# A nanobody against a methionine-bearing patch

A methionine, flanked by two leucines on a helical stretch, is the most distinctive residue of this site. The target is a putative polyhydroxyalkanoic acid system protein from Atopomonas, possibly just one domain of it, and the binder is a nanobody. All structures and effects here are computed rather than measured, and real binding may differ.

Target sequence: MAIRIERDHALGLDEARNRAEQLAAKLAQKFDVRYRWEGNTLQFKRSGVDGKIDVAEHRIALFMSLGLMLAPLAGTIRGEIEKTLDQWLEE

Starting nanobody: EVQLVESGGGLVQAGGSLRLFCAASGFTISDYVTAWLRQAPGKRREWVALILPNGNTFYADSVKDRFTISRDNAKNTVSLQMNSLKPEDTAIYFCARPKGLDDHLWGQGTQVTVSS

Computed backbone of the complex, before any changes:
């Protein structure tokens, strides 16, 4: 099961990185995932989850692959990500 | 030996309640995602509820607000409290944990039958 979400933004790289980390922290708290930065990419590293958030000057792209046990949460996870990105990118 | 054993199923009238138990042996249940799934006659096995190692819980829309999943780490068990039962809740209920990325460890299941 894969989640792919992309958005354009006008925040600039530094603010987009801050917002991406806030999203990653929400996902970590709610869905028990962990993350770390590799350059401008947040990598999610957890059993049952493999994913990343690529942050660029004018675009943010999220990819997440869910293992069999977490696949039922794909809609909930997608909804949380979309809501958060829409709220932040509307500011 | 790594094992999950379900119990607590039975026959109940619509509107009634049951509590199911999932006992783990050979591993610590709080180290894994634990899920309840069910399979009604002639249907695919469907997800019901899950509890994450951090304690957060999630439910299928069809059982939300009626079912509660919980974990007792001291007894190494997960339970499913099922309230306001409906005939469509009739199924074999299984608990499961991950077994690698693409598979589950299952118990044998426990039958729940809800009569109208």
């Amino acid at each position: 099961m894969a989640i792919r979400i992309e958005r354009d933004h006008a925040l600039g790289l530094d603010e987009a990185r801050n917002r991406a980390e806030q999203l990653a922290a929400k996902l970590a708290q709610k869905f028990d995932v962990r993350y770390r930065w590799e350059g401008n990419t947040l990598q999610f590293k957890r059993s049952g989850v493999d994913g990343k958030i690529d942050v660029a000057e004018h675009r943010i792209a999220l990819f997440m692959s869910l293992g069999l046990m977490l696949a039922p949460l794909a809609g909930t996870i997608r909804g949380e990500i979309e809501k958060t990105l829409d709220q932040w990118l509307e500011e | 030996e790594v094992q999950l054993v379900e119990s607590g199923g039975g026959l109940v009238q619509a509107g009634g309640s049951l509590r199911l138990f999932c006992a783990a042996s050979g591993f610590t249940i709080s180290d894994y995602v634990t899920a309840w799934l069910r399979q009604a006659p002639g249907k695919r096995r469907e997800w019901v509820a899950l509890i994450l190692p951090n304690g957060n819980t999630f439910y299928a829309d069809s059982v939300k607000d009626r079912f509660t999943i919980s974990r007792d780490n001291a007894k190494n068990t997960v339970s499913l409290q099922m309230n306001s039962l409906k005939p469509e809740d009739t199924a074999i209920y299984f608990c499961a944990r991950p077994k690698g990325l693409d598979d589950h460890l299952w118990g044998q299941g426990t039958q729940v039958t809800v009569s109208s």

Numbering runs sequentially along each chain and follows no antibody scheme. Each mutant is made from the running best, initially the starting nanobody, and compared with it. Substitutions are always in the binder.

## CDR3 beside target Met69

Binder Ala96 only grazes target Met69. How does Ala96Met alter the interaction?

Result: The predicted interaction is greatly diminished, and Ala96 stays. The mutant cannot be placed reliably on the target, so crowding by the longer side chain is only a guess.

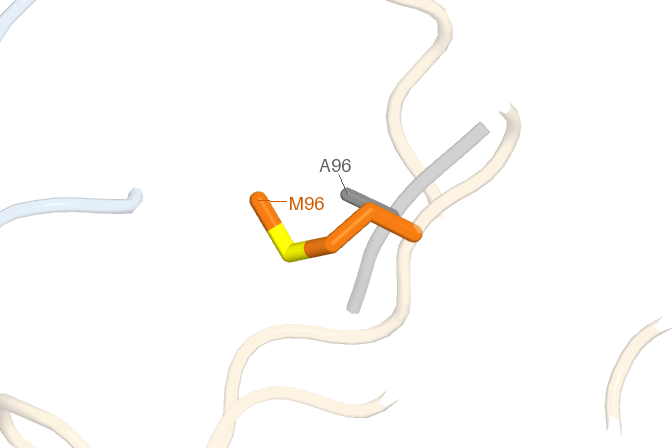
Ala96Met, with the old side chain gray and the new one orange; target residues, blue in close-ups, are too distant to appear here. Dashes in these pictures mark polar contacts in a single prediction; only those that persist from model to model count as bonds in the text.

Binder Pro98 rests against target Met69. Does Pro98Glu make the binder stick better?

Result: Yes, predicted binding improves, and Glu98 is carried forward. It keeps that contact, reaches target Gly48 and Gly67, and hydrogen-bonds to the backbone of target Leu68 and Met69. Binder Leu37 and Ala96 now meet the methionine, while Val33 leaves it. The carboxylate probably helps by accepting hydrogen bonds, which proline's ring cannot do.

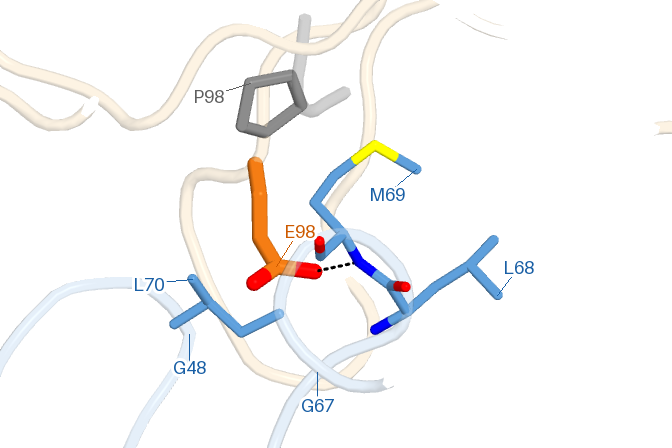
Pro98Glu with target Gly48, Gly67, Leu68, Met69 and Leu70.

## CDR2 and the target helices

Binder Asn56 hydrogen-bonds to the backbone of target Gln29 and Lys30. Does binding survive Asn56His intact?

Result: Yes, predicted binding is about the same, and Asn56 stays. Histidine loses the bond to target Gln29 but keeps the one to Lys30 and also leans on that residue, perhaps an even trade.

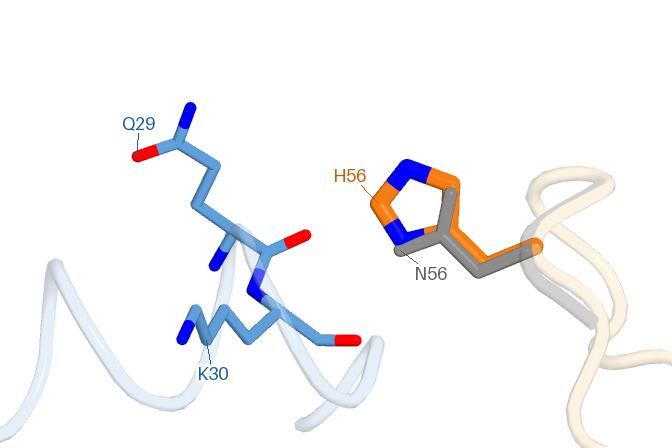
Asn56His beside target Gln29 and Lys30.

Binder Leu50 touches target Leu73, and binder Phe58 touches target Phe31 and Leu73. How do Leu50Phe and Phe58Tyr together alter the interaction?

Result: The modelled interaction is greatly diminished, and neither is kept. Phe50 adds target Met69 and Pro72, and Tyr58 adds a hydrogen bond to the backbone of target Lys30. However, binder Leu37 and Trp106 lose target Met69. The added bulk may disturb nearby packing, though this mutant cannot separate the two substitutions.

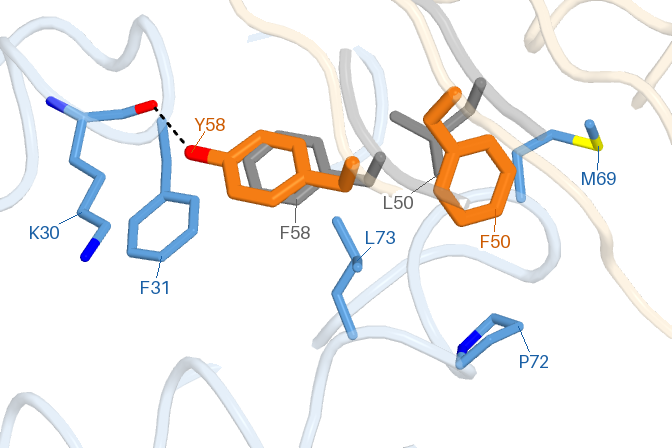
Leu50Phe and Phe58Tyr with target Lys30, Phe31, Met69, Pro72 and Leu73.

## The middle of CDR3

Binder Gly100 skims target Ser47 and Gly48, while binder Leu101 lies on target Gly48, Asp50, Ser65 and Leu66. Do Gly100Ser and Leu101Phe make the binder stick better?

Result: Yes, predicted binding improves, and both join the running best. Ser100 still makes little contact. Phe101 keeps leucine's partners and adds target Val49 and Gly67, though binder Glu98 loses target Gly48. A flat ring plausibly suits the backbone that glycines leave exposed, but the gain belongs to the pair.

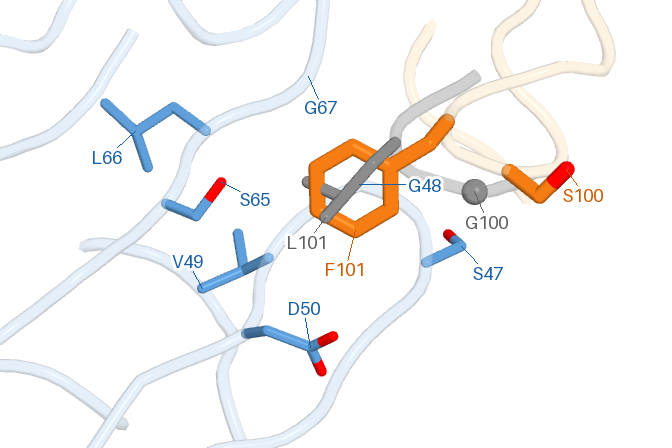
Gly100Ser and Leu101Phe with target Ser47 to Asp50 and Ser65 to Gly67.

Binder Asp102 has no consistent partner on the target. Does binding survive Asp102Tyr intact?

Result: Yes, it is predicted to be essentially unchanged, and Asp102 stays. Tyrosine finds no lasting partner either, which probably explains why trading a charge for a ring matters so little.

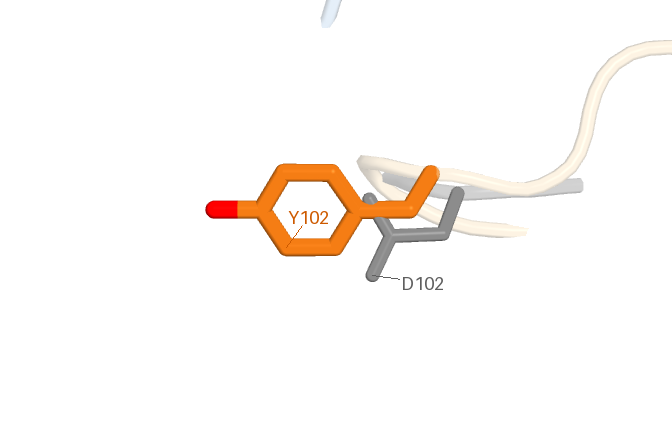
Asp102Tyr, with no target residue near enough to draw.

## CDR2 and the base of CDR3

Binder Asn56 bonds to the backbone of target Gln29 and Lys30, and binder His104 lies against target Leu68 and Met69. How do Asn56Tyr and His104Tyr alter the interaction?

Result: The predicted interaction is much weaker, and both are discarded. Tyr104 adds a hydrogen bond to the backbone of target Leu68. Tyr56 touches target Lys30 but makes neither of asparagine's bonds. Binder Trp47 also loses target Leu73, and binder Leu52 loses target Asp32. The missing bonds are a plausible cause, although neither substitution is isolated.

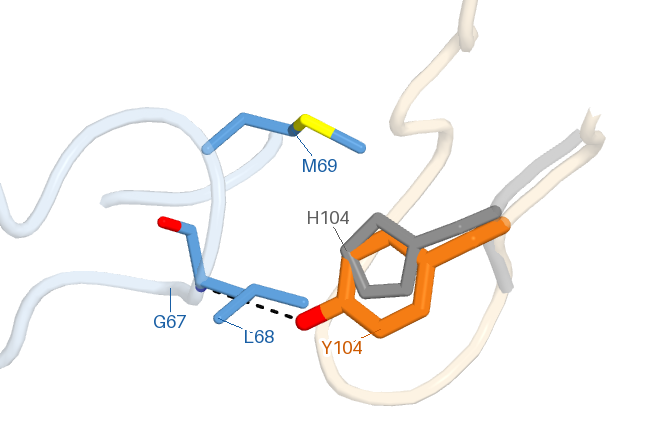
His104Tyr beside target Gly67, Leu68 and Met69.

Binder Leu50 sits against target Leu73. Does Leu50Phe alone make the binder stick better?

Result: No, predicted binding is far worse, and Leu50 stays. The ring touches target Leu70 and Leu73, but binder Val33 and Trp47 lose those respective contacts, and binder Pro53 loses target Asp32. Phenylalanine seems to displace its neighbors, which could also explain the earlier result with Phe58Tyr.

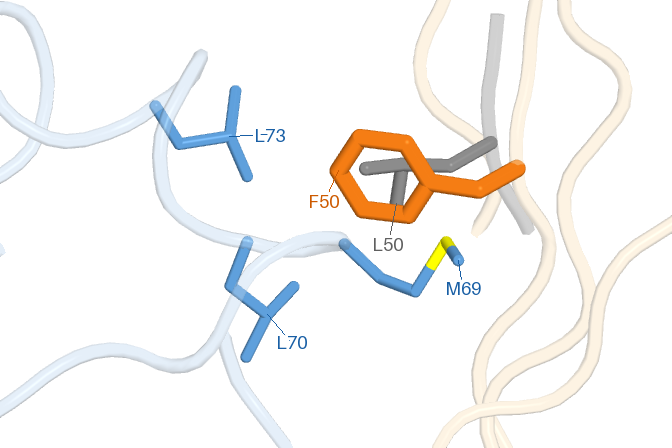
Leu50Phe with target Met69, Leu70 and Leu73.

Binder Asn54 hydrogen-bonds to the backbone of target Gln29 and meets target Asp32 through packing and a backbone hydrogen bond. Binder Ala96 touches target Met69. Does binding survive Asn54Ser with Ala96His intact?

Result: No, it weakens sharply in the prediction, and neither is kept. No dependable complex emerges to show why. Serine may be too short to replace asparagine, histidine may be too large, or both.

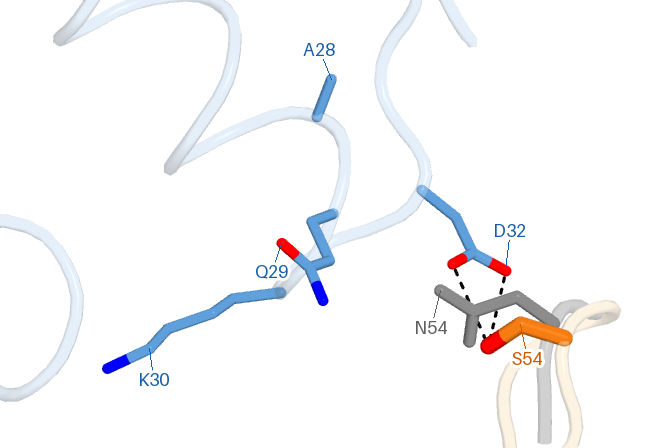
Asn54Ser with target Ala28, Gln29, Lys30 and Asp32.

Binder Ala96 offers target Met69 just a methyl side chain. How does Ala96Phe alter the interaction?

Result: The computed interaction is greatly diminished, and Ala96 stays. Phenylalanine reaches target Leu68 and Met69. Binder Val33 and Ala35 gain contact with that methionine, while binder His104 and Trp106 lose it. Every mutant with a larger residue here has fared badly, suggesting that the methionine needs the room.

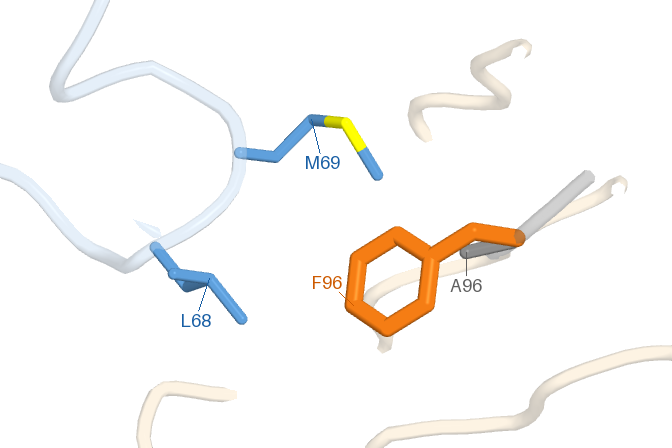
Ala96Phe beside target Leu68 and Met69.

Binder Leu52 contacts target Phe31 and Asp32. Does Leu52Ile make the binder stick better?

Result: No, predicted binding is worse, and Leu52 stays. Isoleucine holds target Phe31, but both it and binder Pro53 lose target Asp32. The two side chains are equal in size, so branching nearer the backbone probably spoils the fit.

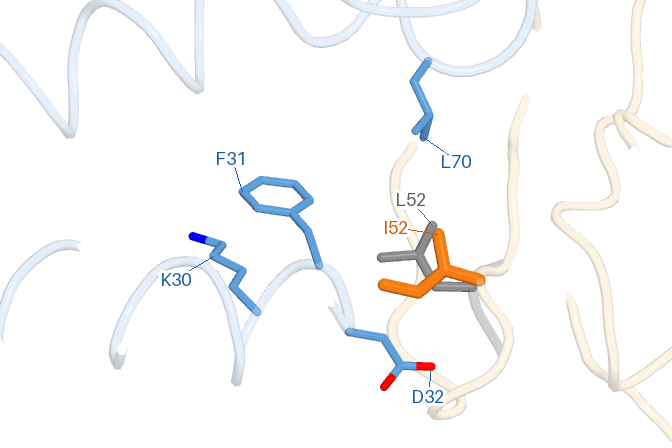
Leu52Ile with target Lys30, Phe31, Asp32 and Leu70.

## Around target Leu68 and Met69

Binder His104 lies against target Leu68 and Met69. Does binding survive His104Arg intact?

Result: Yes, and it is predicted to improve, so Arg104 joins the running best. Arginine keeps the same partners, but binder Glu98 gains a salt bridge to target Arg46 and a hydrogen bond to target Ser47 while leaving target Gly67. Binder Val33 gains target Met69 as binder Ala96 loses it, and binder Pro53 leaves target Asp32. The benefit may be indirect, through a better-placed glutamate.

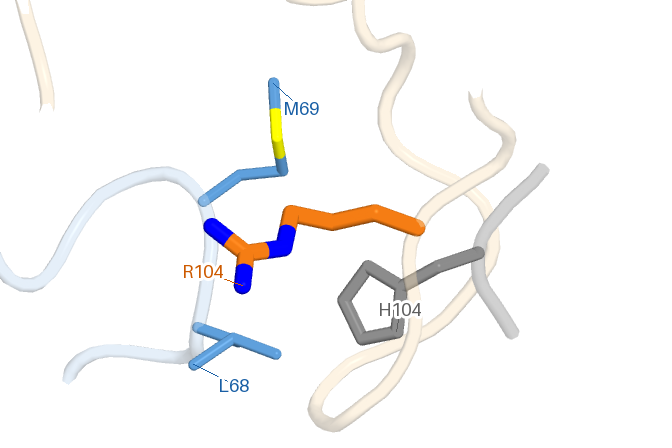
His104Arg beside target Leu68 and Met69.

Binder Glu98 now pairs with target Arg46, bonds to target Ser47, and touches both that serine and target Met69. How does Glu98Asp alter the interaction?

Result: The predicted interaction is about the same, and Glu98 stays. The shorter aspartate keeps the bond to target Ser47 and the contact with Met69, and binder Pro53 regains target Asp32. The salt bridge disappears, suggesting that it is not essential.

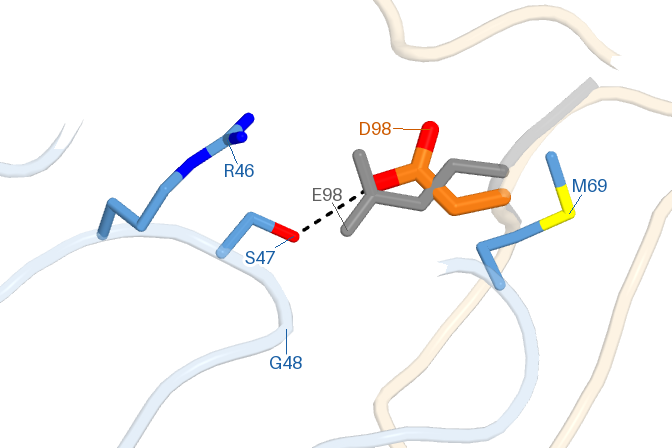
Glu98Asp with target Arg46, Ser47, Gly48 and Met69.

Binder Val33, in CDR1, touches target Met69 and Leu70. Does Val33Ile make the binder stick better?

Result: No, predicted binding stays roughly where it was, and Val33 remains. Isoleucine keeps both contacts and reaches target Arg46. There seems to be room for the extra carbon but little reward for it.

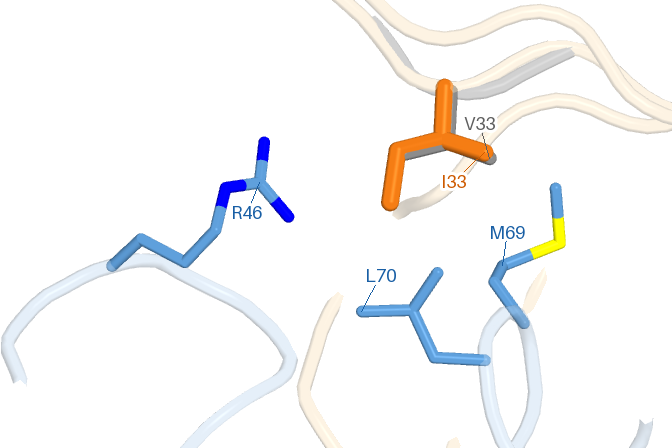
Val33Ile with target Arg46, Met69 and Leu70.

Binder Asp102 and Asp103 only brush target Leu68. Does binding survive Asp102Tyr with Asp103Glu intact?

Result: Yes, modelled binding is about level, and neither is adopted. Both new side chains remain at the fringe of target Leu68, probably too peripheral to matter.

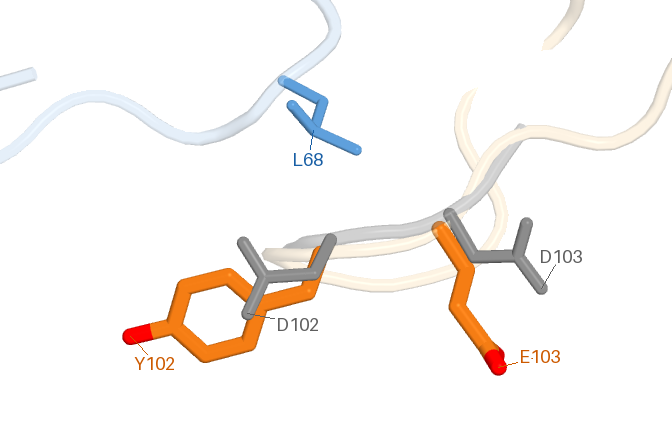
Asp102Tyr and Asp103Glu near target Leu68.

## The polar rim and the hydrophobic contacts

Binder Asn54 bonds to the backbone of target Gln29 and sits against target Asp32. How does Asn54Asp alter the interaction?

Result: The predicted interaction is greatly diminished, and Asn54 stays. No reliable bound arrangement is found, so the reason must be inferred. Aspartate lacks asparagine's side-chain hydrogen-bond donor and would put a negative charge beside target Asp32.

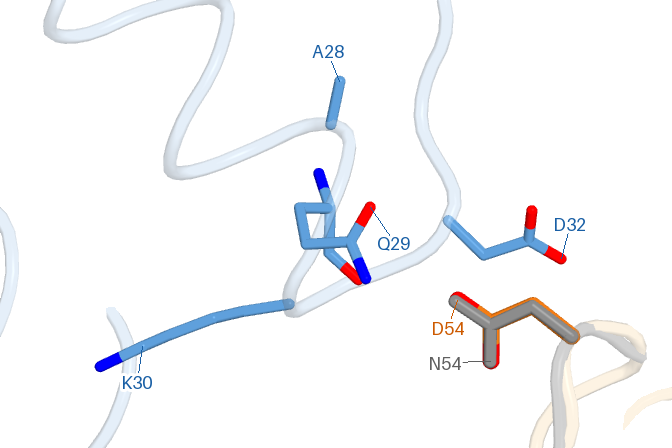
Asn54Asp, overlaid on the earlier design's pose, with target Ala28, Gln29, Lys30 and Asp32.

Binder Ser30 has no regular target contact, and binder Asp103 grazes target Leu68. Do Ser30Gly and Asp103Glu make the binder stick better?

Result: No, expected binding hardly moves, and neither is kept. Gly30 finds no stable partner and Glu103 stays marginal, so both positions appear to contribute little.

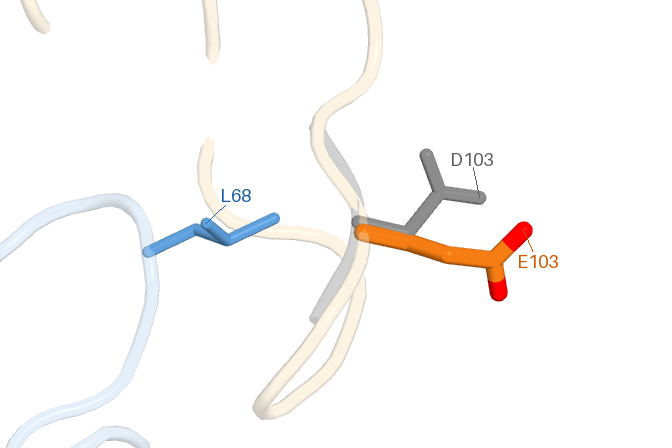
Asp103Glu near target Leu68.

Binder Phe101 covers target Gly48, Ser65, Leu66 and Gly67, and its backbone hydrogen-bonds to that of target Leu68. Does binding survive Phe101Leu intact?

Result: No, predicted binding weakens greatly, and Phe101 stays. Leucine touches target Gly48, Asp50 and Leu66 but loses the backbone bond. Packing shifts around target Met69, and binder Glu98 loses its links to target Arg46 and Ser47. Because Ser100 remains, this mutant isolates the value of the ring, which probably holds CDR3 in position.

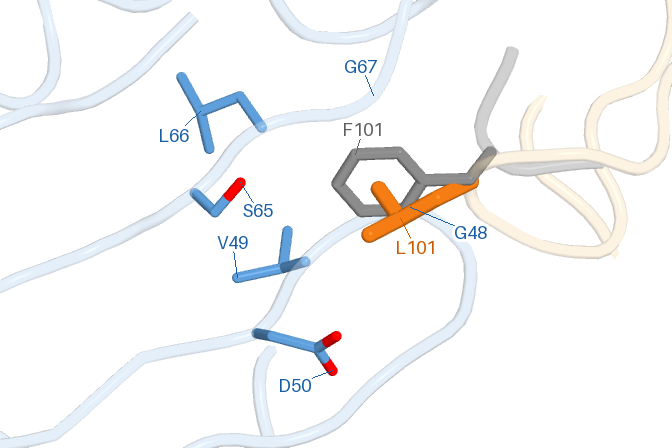
Phe101Leu with target Gly48 to Asp50 and Ser65 to Gly67.

Binder Leu50 rests on target Leu73. How does Leu50Val alter the interaction?

Result: The predicted interaction is greatly diminished, and Leu50 stays. Valine scarcely reaches target Met69, Leu70 or Leu73. Binder Ala35, Leu37 and Trp47 gain contacts with the methionine, but binder Glu98 loses target Arg46 and Ser47. Valine appears too short for a space where phenylalanine seems too bulky.

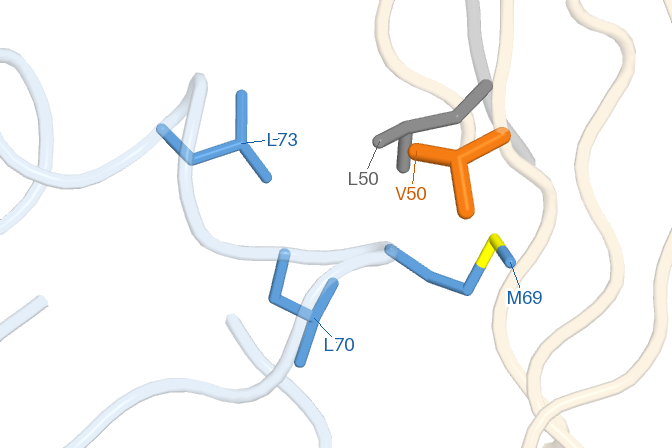
Leu50Val with target Met69, Leu70 and Leu73.

## The whole interface

The best design carries Pro98Glu, Gly100Ser, Leu101Phe and His104Arg. It is predicted to bind far better than the starting nanobody, and its interface is modelled with confidence.

Final nanobody: EVQLVESGGGLVQAGGSLRLFCAASGFTISDYVTAWLRQAPGKRREWVALILPNGNTFYADSVKDRFTISRDNAKNTVSLQMNSLKPEDTAIYFCAREKSFDDRLWGQGTQVTVSS

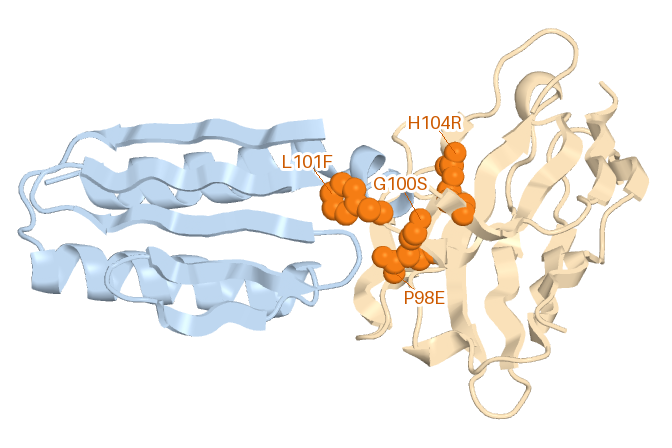
The final complex, with the target pale blue, the binder pale orange and the substituted side chains as orange spheres.

In the binder's CDR3, the predictions favor an acidic residue at 98 near target Ser47 and Met69, with glutamate and aspartate about equal. They also favor phenylalanine at 101 across target Gly48 and Gly67, and arginine at 104 against target Leu68 and Met69. In CDR2 they favor leucines at 50 and 52, facing target Leu73 and Phe31 respectively, and side chains that can donate hydrogen bonds to the target backbone: asparagine at 54, and asparagine or histidine at 56.

Valine or isoleucine at binder position 33 completes the hydrophobic surface, together with Trp47 and Phe58, neither of which is tested alone. The substitutions tried at binder positions 30, 102 and 103 make little predicted difference. The predictions argue against enlarging Ala96, resizing Leu50, changing the branching at 52, placing a negative charge at 54 or giving up the ring at 101.